Client: The target's only histidine sits on a helix in the binding site, near a hydrophobic patch bordered by acidic residues. The protein is an acyl carrier protein from Mycobacteriales, and the binder is a nanobody, numbered sequentially.

Target: MNDLQGAEDRVRGALNTALAGKVDLSGLGASDNLFDAGMTSHQTVQVMLALEDEFDVEFPDDRLNKATFSSIGSMVEALKDLA

Starting nanobody: QVQLQESGGGLVQAGGSLRLSCAASERKSGPRMVGWFRQGPGKEREFAAAIVISFGVTYYADSVKGRFTISRDNDKNTVYLQMNSLKPDDTAVYYCAAPPRLTEGFYPNGRGYDYWGQGTQVTVSS

Backbone model:
């Protein structure tokens, strides 16, 4: 049940890969807004795909929205419900 | 399994417009994205445009940017390619295509498209 911390670490890894360093994650907490930090809608597609690959899941349509991808925390929460 | 059917091709004068449609069918849900590709006489098939259905995010080849617009209907079952300012070089068979699944490292403009329509001919006369 410490998978929540492990999930955050895996999400951060997937974000670094998907965003290719174009968004600096090092100073961002789990609740900080990624769109405010410069993540674009095209990058959100890459993030979604990286997360699906990392966690071997497929996001349902009702999770494919800006709220789900707005922060590391919201991504972890969405993945926890699927995993 | 996705089945794709293009429509809207035809003969048009240079400078004219056509709107292509790609109807997608599946028992439970449509594809997560659709791409349009084209193959002109004596040329390799090339990417034209794509849309990620759920987000509405679009991608275009440089050769069509500003002239072609890809969109989807409200129920997301049909994808359109609006082609304006057509040139003779746009003459081609146009195919819509869909991947079975989007995967990490996917780029909409090149690979992973396993499902293809039969194609619709667009001929642009000078």

Consultant: Every complex here is a model, so every binding outcome is a prediction. Each step is compared with the best design so far, the reference.

Client: Binder Arg32 forms salt bridges with target Glu52 and Glu58 and rests on Met48. Binder Tyr59 lies against target His42, and binder Leu102 grazes Met48, Leu49 and Glu52. Is R32L/Y59L/L102K harmful or helpful?

Consultant: Very harmful, the prediction suggests. No reliable pose emerges. Leucine cannot form those salt bridges, a plausible cause, though the changes come together.

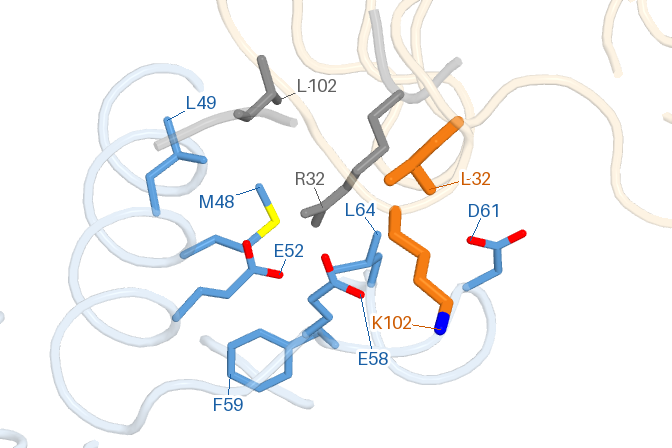
R32L and L102K near target Met48, Glu52 and Glu58, with old side chains gray, new ones orange and target residues blue. The close-ups each come from a single predicted structure, whose polar contacts are dashed; only those that persist from model to model count as bonds in the text.

Client: Binder Arg101 has no lasting contact, and Leu102 only a faint one. Is the interaction likely to be reinforced by R101I/L102T?

Consultant: No, likely undermined, and the pose is uncertain. Threonine may suit the hydrophobic patch less well, but such sparse contacts explain little.

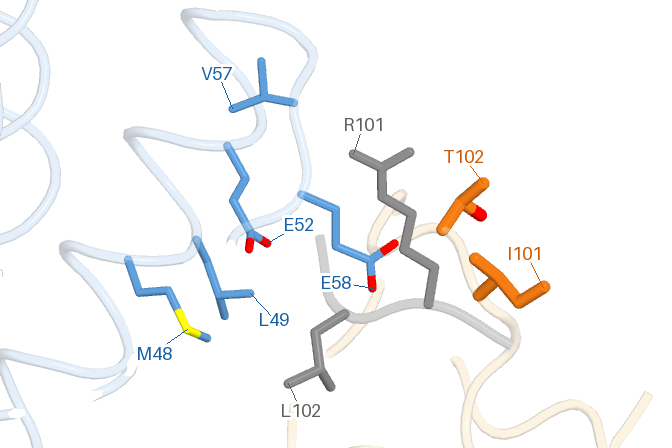
R101I and L102T, overlaid on the earlier pose, near target Met48 and Leu49.

Client: Can R32K/Y59R, at the salt bridges and the His42 contact, out-bind the reference?

Consultant: No, it is predicted to fall far short, without a dependable pose. Keeping the positive charge at 32 is not enough here. Arginine's reach and forked tip may matter, or Tyr59's ring, or both.

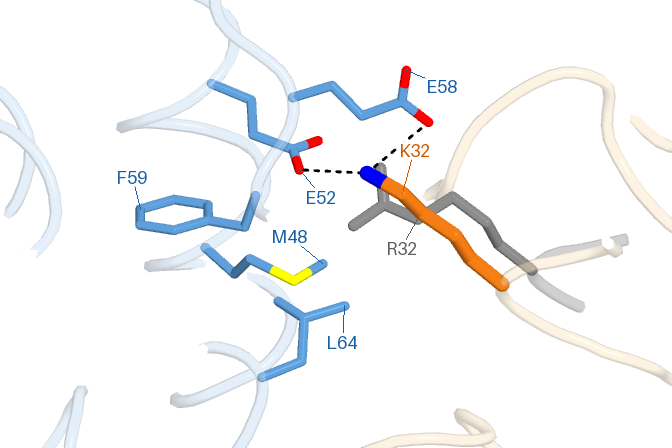
R32K near target Glu52 and Glu58.

Client: Binder Ser54 touches target Leu64, Tyr59 touches His42, and binder Glu104 sits against the like-charged target Asp53. Is S54Y/Y59L/E104K better, worse or a tie?

Consultant: Worse, as modelled, with no settled pose. Lysine should relieve the repulsion, but bulk at 54 or losing Tyr59 may outweigh that.

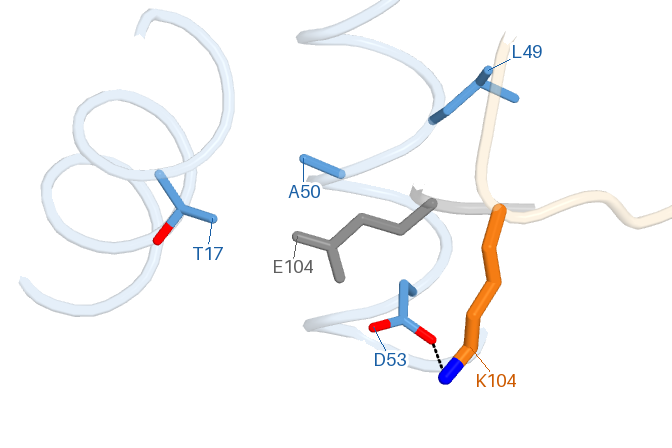
E104K near target Ala50 and Asp53.

Client: Binder Val52 rests on target Val45, binder Thr58 makes a backbone hydrogen bond with His42, and Leu102 skims the patch. Does V52A/T58S/L102Y hurt or help?

Consultant: It is predicted to hurt badly, leaving the placement unclear. Alanine may leave a gap over Val45, or tyrosine may crowd the patch.

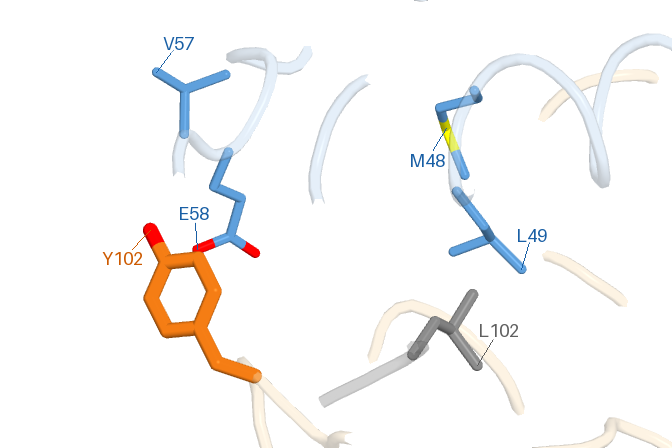
L102Y, overlaid on the earlier pose, near target Met48 and Leu49.

Client: Beside Ser54 and its Leu64 contact, binder Phe55 nestles among target Thr44, Val45, Met48, Leu64, Asn65 and Phe69. Is S54D/F55T likely to strengthen the interaction?

Consultant: No, it likely weakens it severely, and no convincing pose remains. Small, polar threonine probably fills this greasy pocket poorly, while aspartate brings negative charge toward target Asp61.

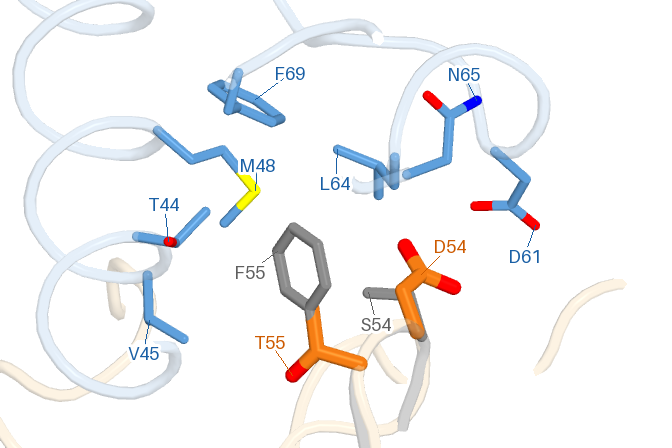
S54D and F55T, overlaid on the earlier pose, near target Val45, Asp61 and Leu64.

Client: Can S54R/Y59L/E104Q, at the contacts with Leu64, His42 and Asp53, beat the reference?

Consultant: No, its computed binding falls short, and its pose is doubtful. Again a large residue at 54 accompanies the loss of Tyr59, so neutralizing 104 cannot be judged alone.

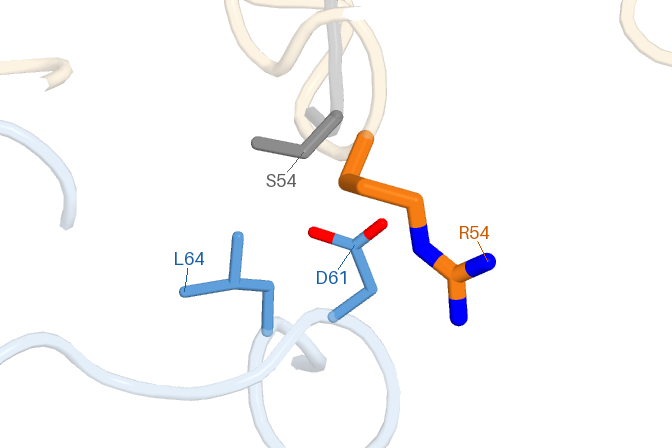
S54R near target Asp61 and Leu64.

Client: Binder Val57 covers target Ser41, His42 and Val45, with Tyr59 also on His42. How would you tag V57S/Y59T?

Consultant: Far worse in prediction, with no trustworthy pose. Both replacements are smaller and polar, which probably strips the packing around the histidine.

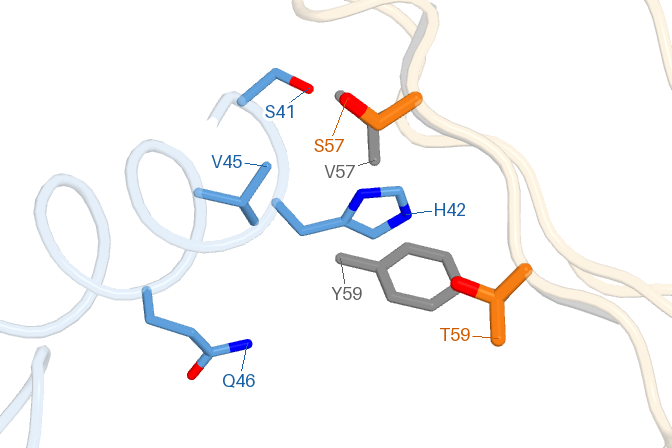
V57S and Y59T, overlaid on the earlier pose, near target His42 and Val45.

Client: Phe55 fills the pocket, Thr58 bonds to His42, and binder Phe106 brushes target Gln46 and Leu49. Is F55Y/T58H/F106Q harmful or helpful?

Consultant: Very harmful, apparently: the model cannot place it reliably. Burying tyrosine's hydroxyl could be costly, though either other change could contribute.

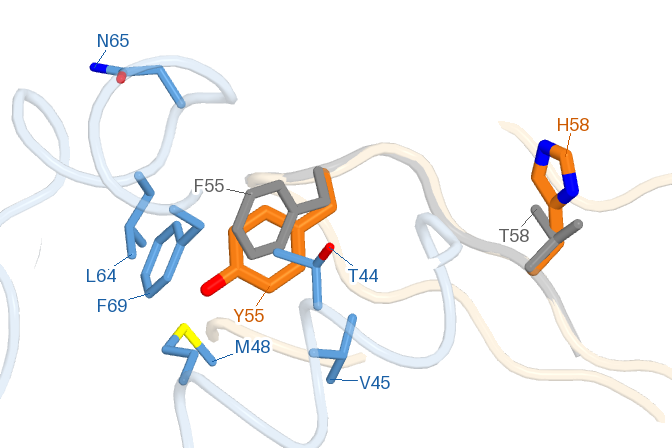
F55Y and T58H, overlaid on the earlier pose, with target Val45, Met48 and Phe69.

Client: Val57 lies on the His42 helix, and binder Thr103 just reaches Leu49. Should V57Y/T103M reinforce the interaction?

Consultant: No, it is expected to undermine it greatly, with the pose unresolved. Considering the serine variant too, position 57 may need a compact hydrophobic side chain.

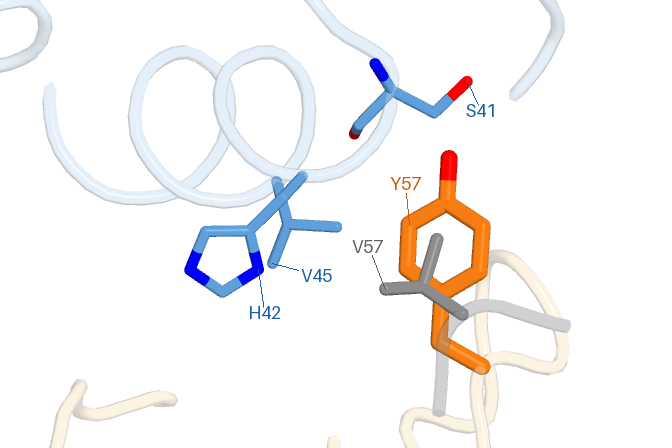
V57Y near target Ser41, His42 and Val45.

Client: Phe55 occupies the pocket, while binder Tyr107 and Gly112 make no regular contact. Can F55L/Y107S/G112K out-bind the reference?

Consultant: Yes, it is predicted to, and it becomes the reference. Leu55 touches Val45, Leu64 and Asn65, and Ser54 gains a hydrogen bond to Asp61. Leucine may seat more comfortably despite touching less. Ser107 and Lys112 stay off the target but could act indirectly.

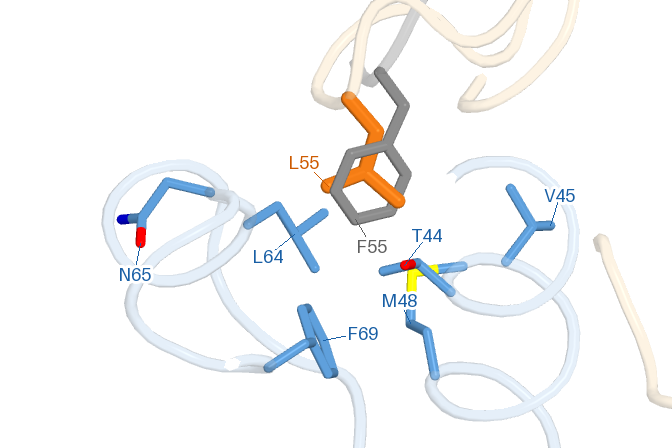
F55L near target Val45, Leu64 and Asn65.

Client: Ser54 now bonds to Asp61 and touches Leu64. Glu104 rests on target Ala50, still near Asp53. Is S54A/E104P better, worse or a tie?

Consultant: Better, by the prediction, so both changes carry forward. Ala54 keeps Leu64 but loses the hydrogen bond, and Arg32 leaves Met48. Pro104 sits against Leu49 and Asp53, and binder Gly105 gains a backbone hydrogen bond with Gln46. Proline removes the repulsion and may also steady CDR3.

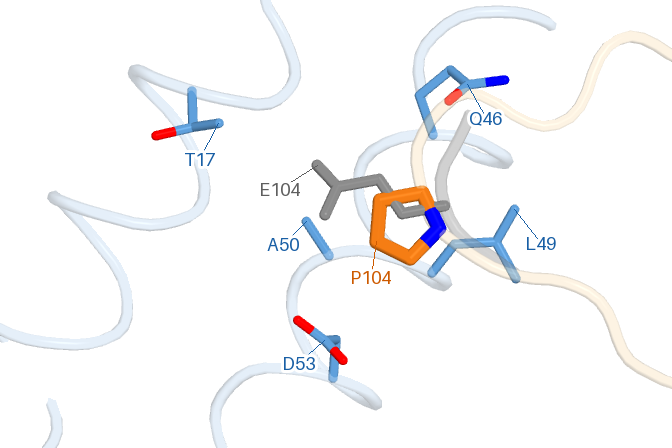
E104P near target Gln46, Leu49 and Asp53.

Client: In this reference, Leu55 contacts Leu64 and Asn65, and Pro104 contacts Leu49 and Asp53. Does L55V/P104N hurt or help?

Consultant: It hurts greatly, as modelled. Val55 retains only Leu64, and Asn104 merely skims Gln46, Leu49 and Ala50. Valine seems too short, and removing the charge at 104 may not suffice without proline's packing.

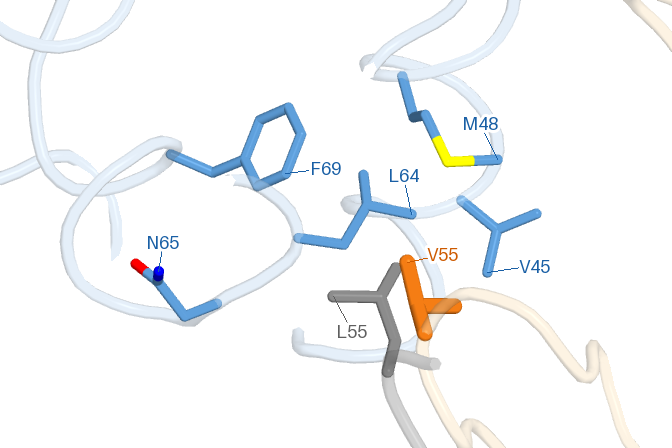
L55V near target Leu64 and Asn65.

Client: Neither binder Met33 nor Arg101 holds on to the target. Is M33A/R101E likely to reinforce the interaction?

Consultant: Yes, likely reinforced, and this becomes the reference. Neither new residue makes a steady contact, but Leu55 now also reaches Met48 and Phe69. The loops may settle differently; the contacts don't show why.

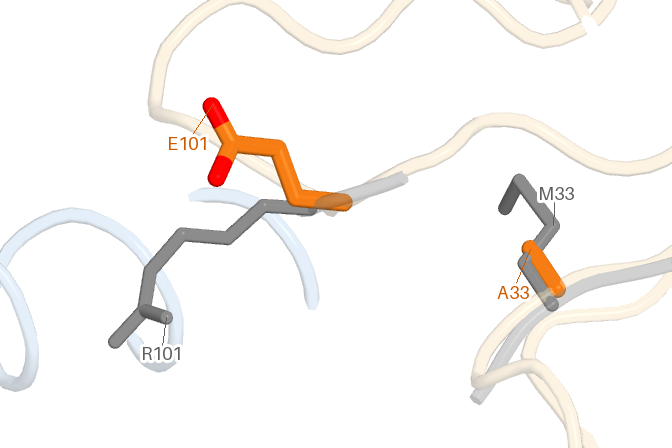
M33A and R101E, with no target residue close enough to draw.

Client: Binder Lys28 and Ile53 have no persistent contacts. Can K28T/I53L outdo the reference?

Consultant: No, the prediction is a tie, so the reference stays. The replacements also stay clear of the target, which probably explains it.

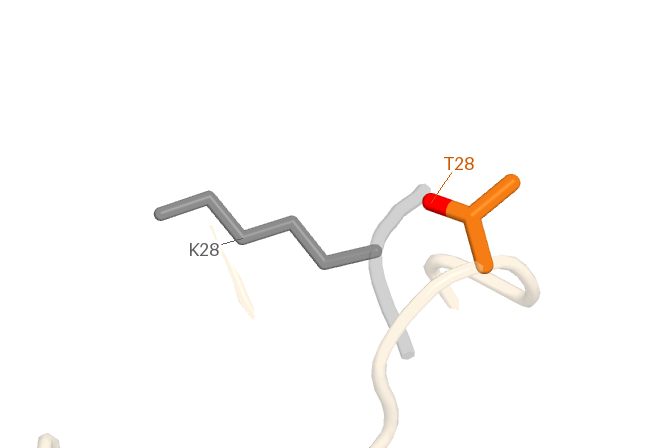
K28T, with the old binder overlaid on the new pose and no target residue nearby.

Client: Tyr59 lies on His42, and Gly105 bonds through its backbone to Gln46. How would you tag Y59N/G105F?

Consultant: Far worse in the model, with no credible pose. Asparagine gives up the ring against His42, and phenylalanine may not fit where glycine approaches the helix.

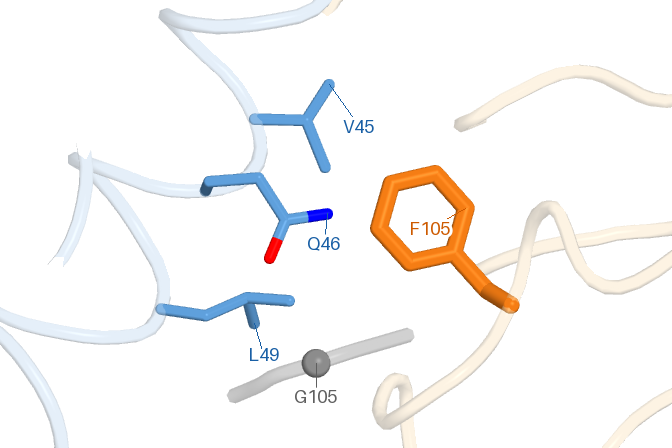
G105F, overlaid on the earlier pose, near target Val45, Gln46 and Leu49.

Client: Binder Pro31, like Lys28 and Ile53, lacks a steady contact. Is K28T/P31L/I53L harmful or helpful?

Consultant: Neither, apparently: predicted binding is about the same. No new residue engages the target, so these positions seem tolerant, and the reference stands.

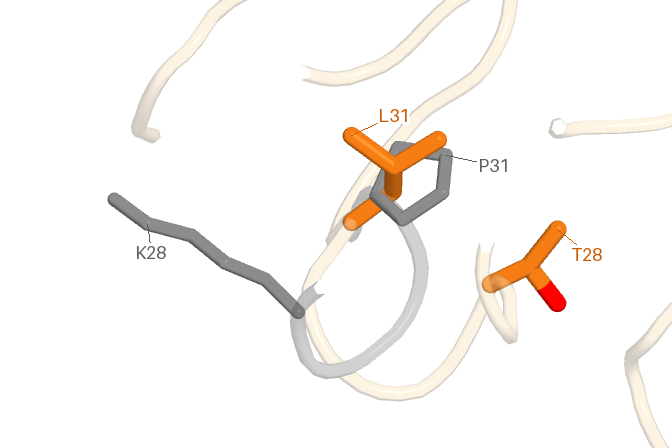
K28T and P31L, with the old binder overlaid on the new pose and no target residue nearby.

Client: Which design comes out best?

Consultant: The one carrying M33A/S54A/F55L/R101E/E104P/Y107S/G112K. It is predicted to bind far better than the start, with a confidently modelled interface.

Its sequence: QVQLQESGGGLVQAGGSLRLSCAASERKSGPRAVGWFRQGPGKEREFAAAIVIALGVTYYADSVKGRFTISRDNDKNTVYLQMNSLKPDDTAVYYCAAPPELTPGFSPNGRKYDYWGQGTQVTVSS

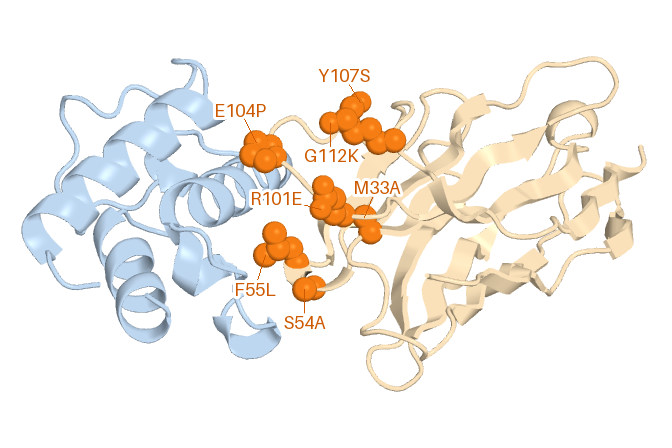
The final complex, with the target pale blue, the binder pale orange and changed side chains as orange spheres.

Client: What does this target want from a binder?

Consultant: The predictions favor hydrophobic packing with a charged anchor, though grouped changes leave individual credit uncertain. In CDR1, they favor Arg32 pairing with target Glu52 and Glu58. In CDR2, they favor leucine at 55 in the pocket of Val45, Met48, Leu64, Asn65 and Phe69, a small uncharged residue at 54, and valines at 52 and 57 over Val45. Binder Thr58 and Tyr59 hold target His42 by backbone bonding and packing.

In CDR3, they favor Leu102 and Pro104 on target Leu49, with Gly105 and Phe106 making backbone hydrogen bonds to Gln46. They argue against negative charge beside Asp53, short or polar residues at 55, bulk at 54, 57 or 105, and replacing Arg32 or Tyr59.